# Reshaping a nanobody for the helical face of a Pop8-like domain

The landmark of this binding site is a tryptophan: broad, flat and greasy, yet able to hydrogen bond at its edge. It belongs to a Pop8-like domain-containing protein of the ribonuclease P/MRP family, from the fungus *Allomyces macrogynus*. The binder is a nanobody, a single antibody domain that reaches its target mostly through three loops, CDR1 to CDR3. Structures and outcomes here are all computed, not measured: a model predicts each interface and scores how well it should bind.

Target: MALAVTVNAANQGTYLNIKLSRPLELLELRQLIHAAATDSLGVLGGAINVDILKFRGDMAVLRIPSDHAQQLWAALSMVTSFQDTPIKIVATARDSLLLGLSAAEPIQV

Starting nanobody: DVQLVESGGGLVQPGGSLRLSCAASESISGIKLMAWYRQGPGEQRELVAVINTDGNTFYADSVKGRFTISRDNAKNMVYLLMSNLRPEDTAVYYCNRLSLGPWGQGTQVTVSS

Modelled complex:
């Protein structure tokens, strides 16, 4: 028997390392993510379960369901403002071999 | 509903270039994010490029630096300029909004020596 580690889309998240052009508070980051998802992807975008695994000032690690990851990655990368103030987000995918991130507890708001 | 018709595909040698066109049946000026997707043989459809109404763009890592998305809202057109094509770019290419509406027929791009 081959022991295959099969990770389905529902259990395997895509991990984005994001860098903000200015720091935000955790609640503001959650609002930004929700707004970007909703504005760019509609109601279904707002329903995407995004976990914030780490957040320090202007850097964060997000876990996103893999079936929405490319779309949300694109939406976040194209954000130009938050609460009428300019902001830019640089997002890159992280290697799935970081299994500790897949088990990490999301940061609570 | 906006109907989208893709064209401009064809057979091209590695290193070649193609420009794909996407004609919309109605105005796209109100559609914030237009995109190109592709689906290779036996593969899932994947996002290739995105452009917003202001001309800001996003590209998948596999095509960054080689492909250029553009849009002409006045003509209701979206374009994908593909340069330095590789065999792995072989796919049916589809235009859509990022939030996904109905798919068109797509246009086949085949890169083969």
């Amino acid at each position: 028997m081959a022991l295959a580690v099969t990770v389905n889309a529902a259990n395997q998240g895509t991990y984005l390392n994001i860098k903000l052009s200015r720091p935000l508070e955790l609640l503001e980051l959650r609002q930004l993510i929700h707004a970007a998802a909703t504005d760019s992807l509609g109601v279904l975008g707002g329903a995407i379960n995004v976990d914030i695994l780490k957040f320090r000032g202007d850097m964060a690690v997000l876990r996103i369901p893999s079936d929405h990851a490319q779309q949300l990655w694109a939406a976040l990368s194209m954000v130009t403002s938050f609460q009428d103030t300019p902001i830019k987000i640089v997002a890159t995918a992280r290697d799935s071999l970081l299994l500790g991130l897949s088990a990490a507890e999301p940061i609570q708001v | 509903d906006v109907q989208l018709v893709e064209s401009g595909g064809g057979l091209v040698q590695p290193g070649g270039s193609l420009r794909l066109s996407c004609a919309a049946s109605e105005s796209i000026s109100g559609i914030k994010l237009m995109a190109w997707y592709r689906q290779g043989p036996g593969e899932q459809r994947e996002l290739v490029a995105v452009i917003n109404t202001d001309g800001n763009t996003f590209y998948a890592d596999s095509v960054k630096g080689r492909f250029t998305i553009s849009r002409d809202n006045a003509k209701n057109m979206v374009y994908l300029l593909m340069s330095n094509l590789r065999p792995e770019d072989t796919a049916v290419y589809y235009c859509n909004r990022l939030s996904l509406g109905p798919w068109g027929q797509g246009t086949q791009v085949t890169v083969s020596s």

Residues are numbered sequentially along each chain. The tryptophan is the target's W73, on a mostly helical surface with Q70, Q71, A74, S77 and M78. Nearby lie D39, S40 and L41, with T80 in a loop. The starting nanobody sets F58 (CDR2) on W73, A74, S77 and M78, while L33 (CDR1), V50 and N52 (both CDR2) meet M78. L98 and S99 (CDR3) cover L41, and L47, in the framework, sits on Q70. This is the first template; a mutant replaces it only if its predicted binding improves.

1. Can CDR2 take a negative charge while CDR3 gives up a large side chain? The mutant is N52D + L98G. In the template, N52 rests on the target's M78, while L98 packs against L41 and Q71 and makes a backbone hydrogen bond to Q71. The result is a large predicted loss, and the template stays. The model finds no pose it trusts, so there are no new contacts to read. Aspartate's charge suits greasy M78 poorly and glycine has no side chain to pack, but the two effects can't be separated.

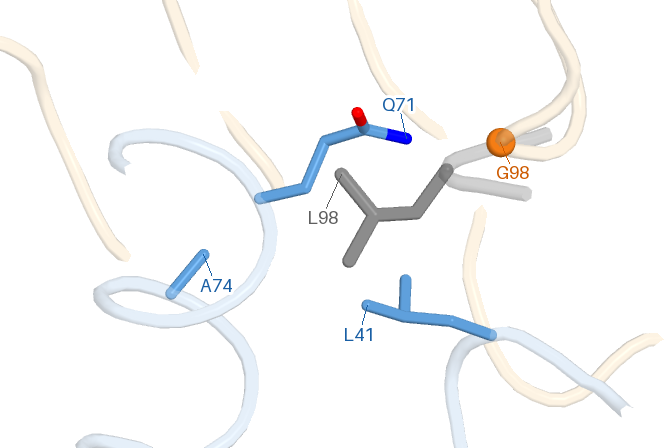
L98G, with the old side chain in gray, the new residue in orange and the target's L41, Q71 and A74 in blue, laid onto the earlier pose. Throughout, dashed lines are the polar contacts of just the one model drawn; only those that persist from model to model count as bonds in the text.

2. Would an even larger aromatic ring suit the tryptophan? This mutant is N56D + F58W. N56 only grazes the target's M78 and T80, while F58 covers W73, A74, S77 and M78. The prediction is essentially level, so the template stays. W58 keeps W73 and A74 and adds Q70, but leaves S77 and M78. D56 brushes K88, and L47 trades its backbone hydrogen bond to Q70 for packing on Q71. The likely reading is that contacts gained and lost roughly cancel.

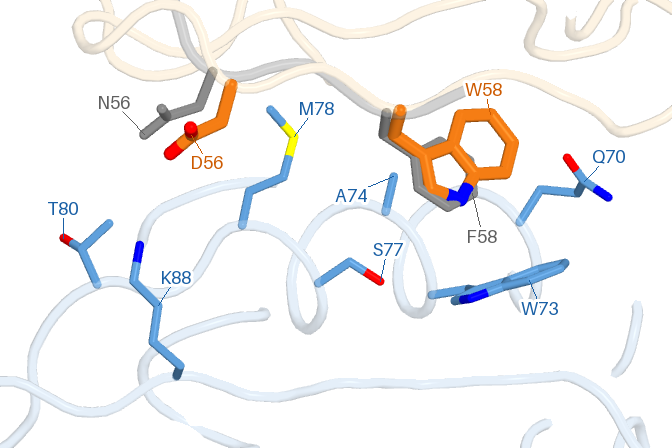
F58W and N56D beside the target's W73, S77, M78 and K88.

3. What if position 58 turns polar instead, next to a stiffer position 50? The mutant is V50P + F58N. V50 packs on the target's M78, and F58 on W73, A74, S77 and M78. This brings a plain predicted gain, and the mutant becomes the template. P50 now packs on W73 and A74, while N58 keeps W73 and hydrogen bonds to S77. L47 also reaches W73, and L98 reaches A74. Asparagine's polar side chain probably suits S77 in a way phenylalanine's can't, though proline may deserve part of the credit.

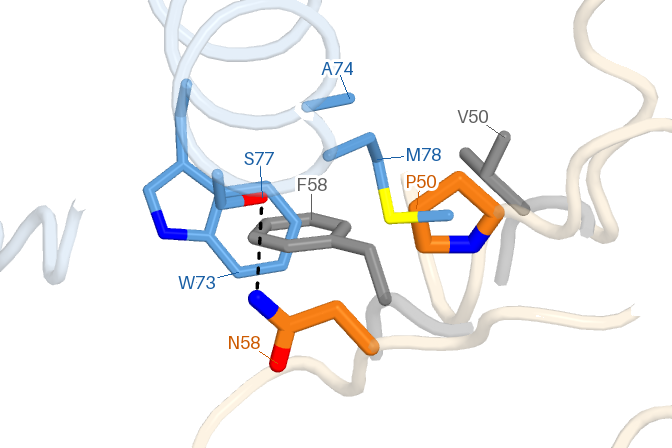
V50P and F58N around the target's W73, A74, S77 and M78.

4. Does the edge of CDR2 want grease, and the tip of CDR3 a positive charge? Here the mutations are N56L + L100R. N56 has only slight contact with the target's M78 and T80, and L100 with Q71. The mutant comes out about even with the template, which is kept. L56 does pack on M78, and N58 now packs on S77, but R100 finds no steady partner and S99 loses L41. The new greasy contact may simply be offset by what goes missing in CDR3.

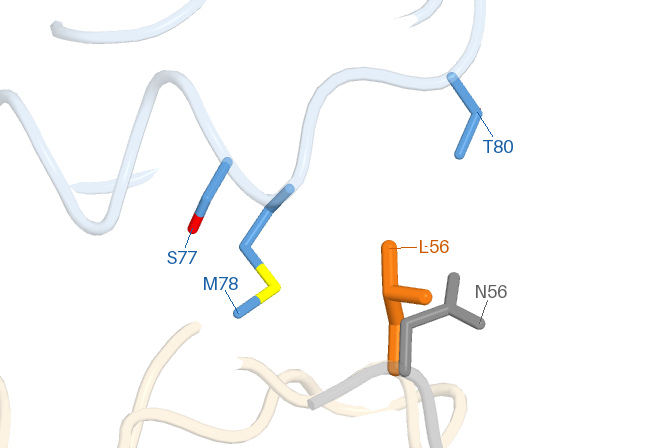
N56L near the target's S77, M78 and T80.

5. How about a smaller greasy residue at 56, with CDR3 trimmed as well? The mutant is N56V + L98A. N56 still makes only slight contact with the target's M78 and T80; L98 packs on L41, Q71 and A74 and holds Q71 through its backbone. The answer is a large predicted gain, and a new template. V56 packs on M78, and A98 keeps the backbone bond to Q71 without the leucine's packing. The whole pose shifts, bringing K32 onto S40 and L33 onto S40 and A74. A smaller residue 98 may allow that closer fit, but the pair was tested only together.

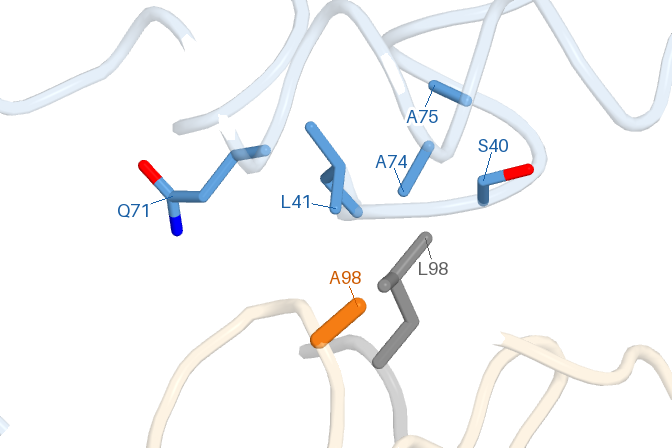
L98A near the target's S40, L41, Q71 and A74.

6. Can CDR2 go back to its original residues at 56 and 58? The mutant is V56N + N58F. In the template, V56 packs on the target's M78, while N58 packs on W73 and S77 and hydrogen bonds to S77. The swap costs a large predicted loss, so the template holds. No reliable pose emerges. Phenylalanine's side chain can't replace the polar link to S77, and asparagine is less suited than valine to M78; either could matter.

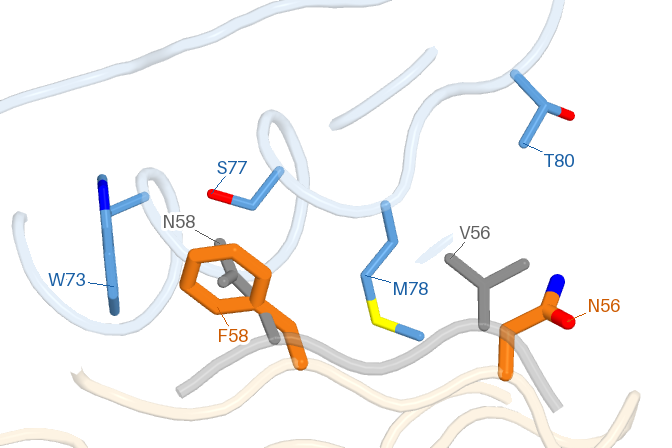
N58F and V56N beside the target's W73, S77, M78 and T80.

7. Does the lysine in CDR1 need its charge? This mutant is K32N + G101I. K32 forms a salt bridge with the target's D39 and packs on S40; G101, in CDR3, has no steady contact. The mutant suffers a large predicted loss, and the template is unchanged. The model can't place it with confidence. Asparagine is neutral, so it can't form the salt bridge, a reasonable suspect, although the bulky isoleucine at 101 might also disturb the loop.

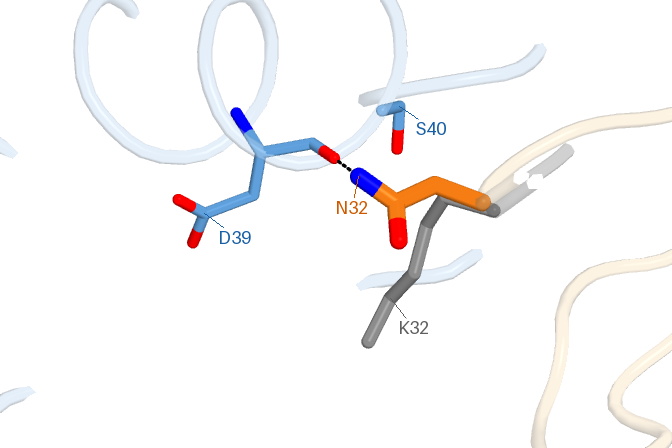
K32N facing the target's D39 and S40.

8. Could CDR3 use longer, more polar side chains? The mutations are S99Q + L100R. S99 packs on the target's L41, and L100 skims Q71. A plain predicted loss follows, and the template remains. Q99 hydrogen bonds to the backbone of L41 but no longer packs on it, while R100 still only skims Q71. Perhaps the larger polar residue at 99 fits less neatly against greasy L41 than compact serine, but the contacts alone don't settle it.

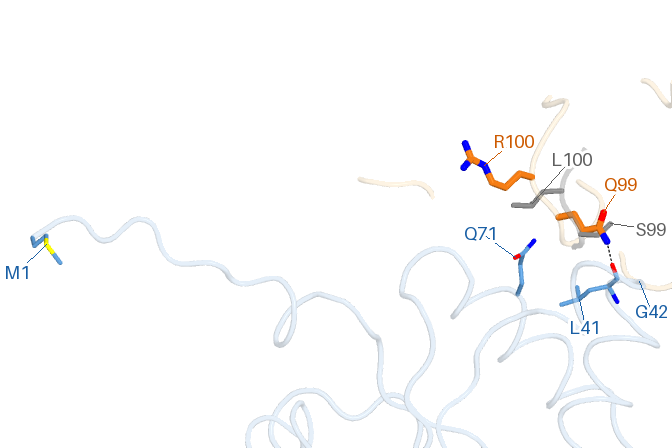
S99Q and L100R near the target's L41, G42 and Q71.

9. How much does the asparagine side chain at 58 matter? N58G + L100K puts it to the test. N58 packs on the target's W73 and S77 and hydrogen bonds to S77; L100 touches Q71 only lightly. Predicted binding drops sharply, a large loss, and the template stands. There is again no dependable pose. Glycine offers neither packing nor a side-chain hydrogen bond, which could explain the drop, with the new lysine as a possible accomplice.

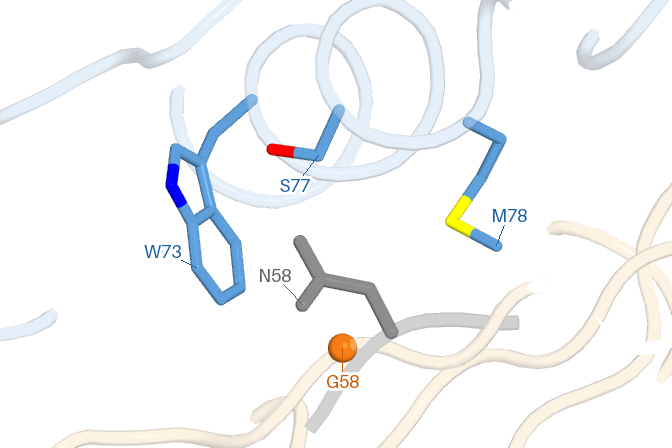
N58G, which removes the side chain facing the target's W73, S77 and M78.

10. What happens when a lightly used CDR3 leucine is removed and CDR2 gains a ring? The mutant is T57Y + L100G. T57 only brushes the target's M78, and L100 only brushes Q71. This yields a plain predicted gain, and the mutant is the new template. Y57 and G100 touch the target as lightly as their predecessors did; the one addition is V56 packing on T80. That seems too little to explain the gain, whose cause stays open.

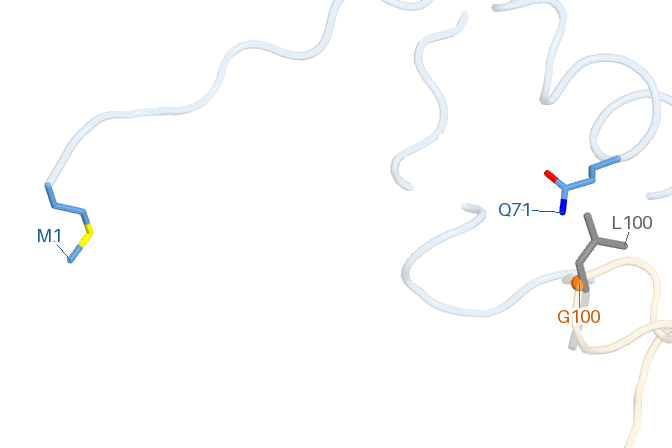
L100G near the target's M1 and Q71.

11. Is there room for more bulk in the middle of CDR2? The mutant is I51M + N52Y. I51 barely meets the target's M78, while N52 packs on it. The outcome is a large predicted loss, leaving the template in place. The model offers no pose worth reading. Tyrosine is much larger than asparagine and may crowd this tightly packed spot, though I51M can't be cleared.

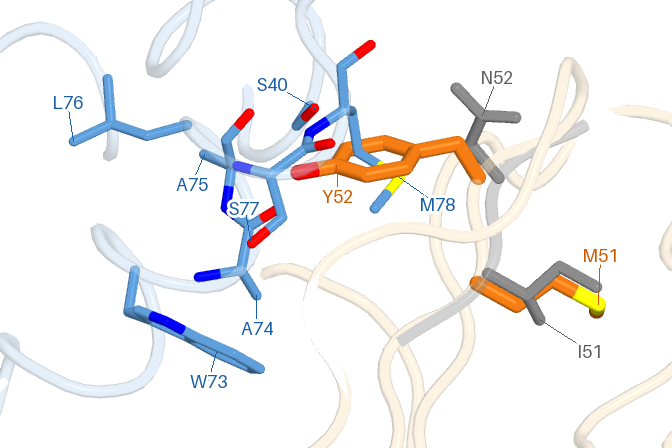
N52Y and I51M, laid onto the earlier pose, near the target's W73, A74, S77 and M78.

12. Can grease replace both a charge in CDR1 and a polar group in CDR2? The mutations are K32L + N58F. K32 pairs with the target's D39 and packs on S40; N58 packs on W73 and S77 and hydrogen bonds to S77. The change brings another large predicted loss, and the template is kept. No convincing pose is found. Leucine can't pair with D39, nor can phenylalanine's side chain hydrogen bond to S77, so both polar links are put at risk at once.

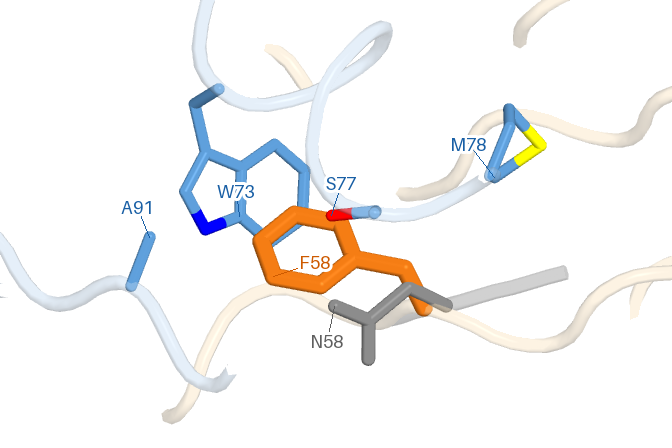
N58F, laid onto the earlier pose, near the target's W73, S77 and M78.

13. Would an aromatic ring do the job of the CDR1 leucine? This mutant is L33F + N52D. L33 packs on the target's S40, A74 and M78, and N52 on M78. It ends in a large predicted loss, with no change of template. The pose is too uncertain to interpret. The wider ring may not fit leucine's place, and a charge beside M78 is unhelpful; the pair leaves both explanations open.

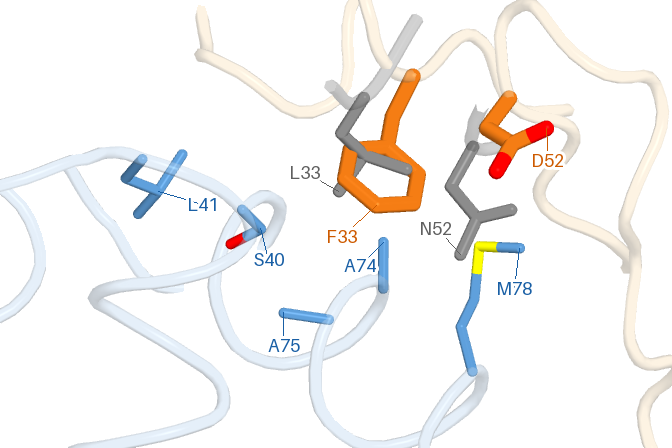
L33F and N52D near the target's S40, A74 and M78.

14. Can CDR3 take a large ring where it now has an alanine? The mutant is Y59D + A98Y. Y59 grazes the target's W73, and A98 makes a backbone hydrogen bond to Q71. Predicted binding falls by a large margin, and the template survives. Its placement on the target is unresolved. Tyrosine is far bulkier than alanine and may push CDR3 away, while Y59D adds a charge near W73.

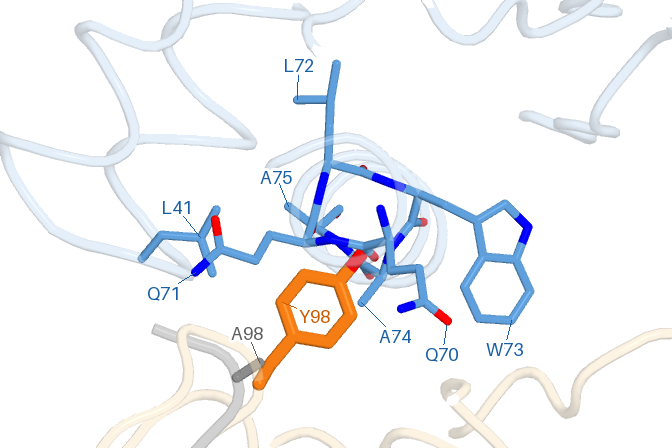
A98Y, laid onto the earlier pose, near the target's L41, Q71, A74 and A75.

15. Do two rings, one in CDR1 and one in CDR2, make a better greasy patch? The mutations are L33F + P50Y. L33 packs on the target's S40, A74 and M78; P50 packs on W73, A74 and M78. The verdict is a large predicted loss, so the template carries on. No firm pose comes back. Both side chains grow where the existing ones already pack, so crowding is plausible.

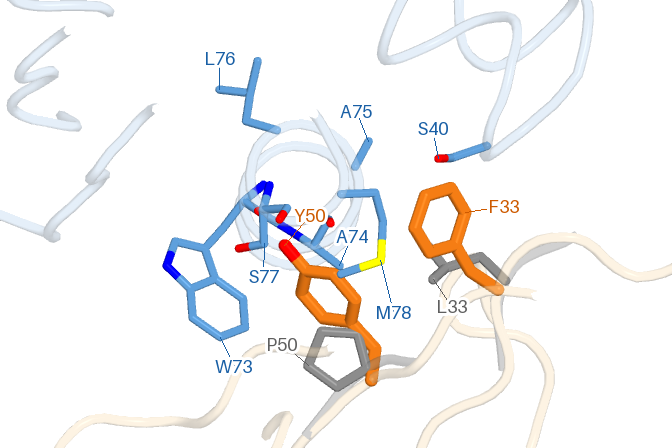
L33F and P50Y, laid onto the earlier pose, near the target's S40, W73, A74 and M78.

16. What does a positive charge do at position 33? The mutant is L33R + S99N. L33 packs on the target's S40, A74 and M78; S99 packs on L41 and makes a backbone hydrogen bond to Q71. It takes a large predicted loss, and the template persists. The model commits to no pose. Arginine is long and charged, a poor match for A74 and M78, though S99N may contribute.

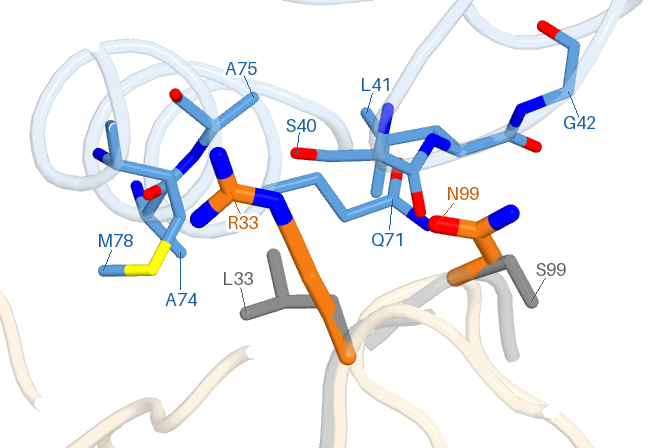
L33R and S99N, laid onto the earlier pose, near the target's S40, L41, Q71 and M78.

17. Might tyrosine combine a ring with some polarity at 33? Here the mutant is L33Y + I51L. L33 has the same three partners on the target, S40, A74 and M78, and I51 just touches M78. The prediction is a large loss, and the template is retained. Once more, no pose can be relied on. Tyrosine is bulkier and more polar than leucine, which may count against it here.

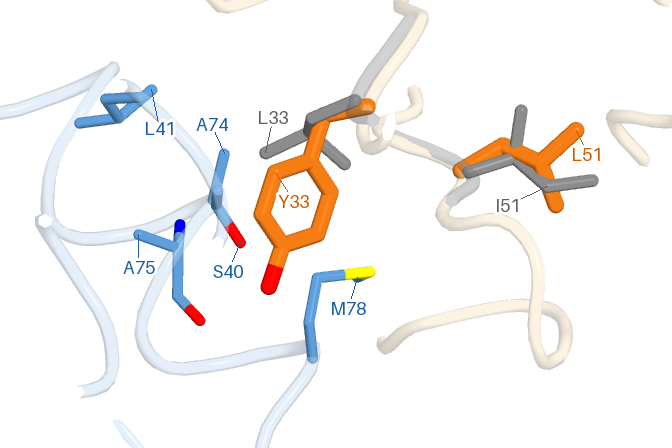
L33Y and I51L, laid onto the earlier pose, near the target's S40, A74 and M78.

18. And if position 33 shrinks while 58 turns greasy? The mutant is L33S + N58I. L33 packs on the target's S40, A74 and M78; N58 packs on W73 and S77 and hydrogen bonds to S77. This too is a large predicted loss, and the template is unchanged. No pose earns confidence. Serine is too small to fill leucine's place, and isoleucine's side chain can't hydrogen bond to S77; either could be at fault.

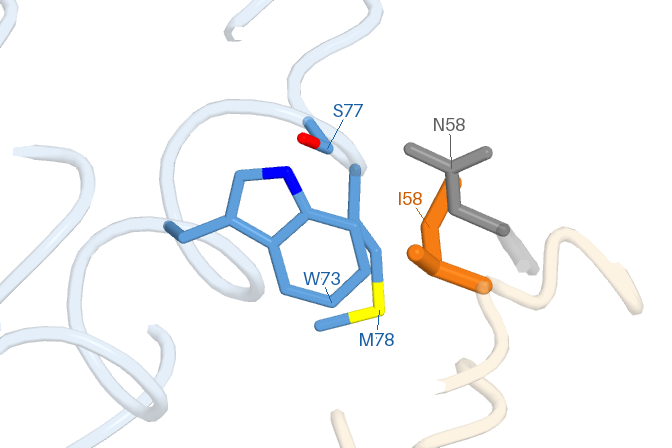
N58I beside the target's W73, S77 and M78.

The best design is therefore the mutant from paragraph 10, with a large predicted gain over the starting nanobody and a confidently predicted interface. It carries V50P, N56V, T57Y, F58N, L98A and L100G.

Final nanobody: DVQLVESGGGLVQPGGSLRLSCAASESISGIKLMAWYRQGPGEQRELVAPINTDGVYNYADSVKGRFTISRDNAKNMVYLLMSNLRPEDTAVYYCNRASGGPWGQGTQVTVSS

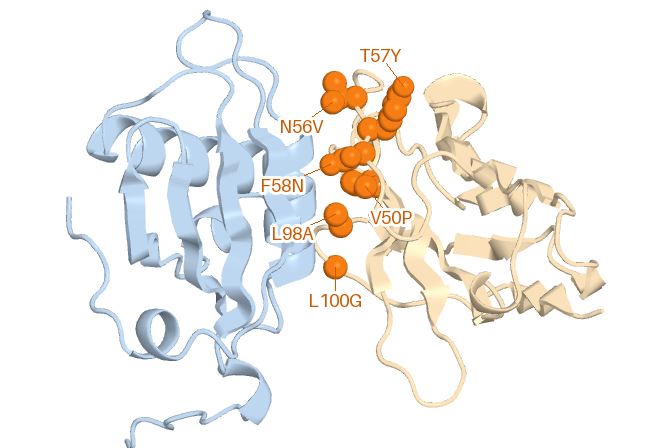
The whole final complex, with the target in pale blue, the nanobody in pale orange and the changed side chains as orange spheres.

What does this target want from a binder? Around A74 and M78, the predictions favor snug, greasy side chains. Leucine at 33 is the clearest case: phenylalanine, tyrosine, arginine and serine all came with large predicted losses, though always beside a second mutation. Proline at 50 and valine at 56 belong to the same patch, and N52 is best left alone, since aspartate and tyrosine there appeared only in losing pairs.

Beside W73, the predictions favor a polar residue that can also reach S77. With P50 in place, asparagine at 58 does this, and every mutant replacing it with phenylalanine, glycine or isoleucine lost heavily. Before that, phenylalanine and tryptophan were about equal, so the preference may depend on the surrounding loop.

At D39, a positive charge looks valuable: both mutants that lost K32 fared badly. Against L41 and Q71, CDR3 seems to work best when compact, with alanine at 98, serine at 99 and glycine at 100, where backbone hydrogen bonds to Q71 do much of the holding. Avoid large rings at 98, bulk at 33 or 52, and negative charge beside M78. Because the mutations came in pairs, these are leanings to test one at a time, and only experiments can show whether the nanobody binds.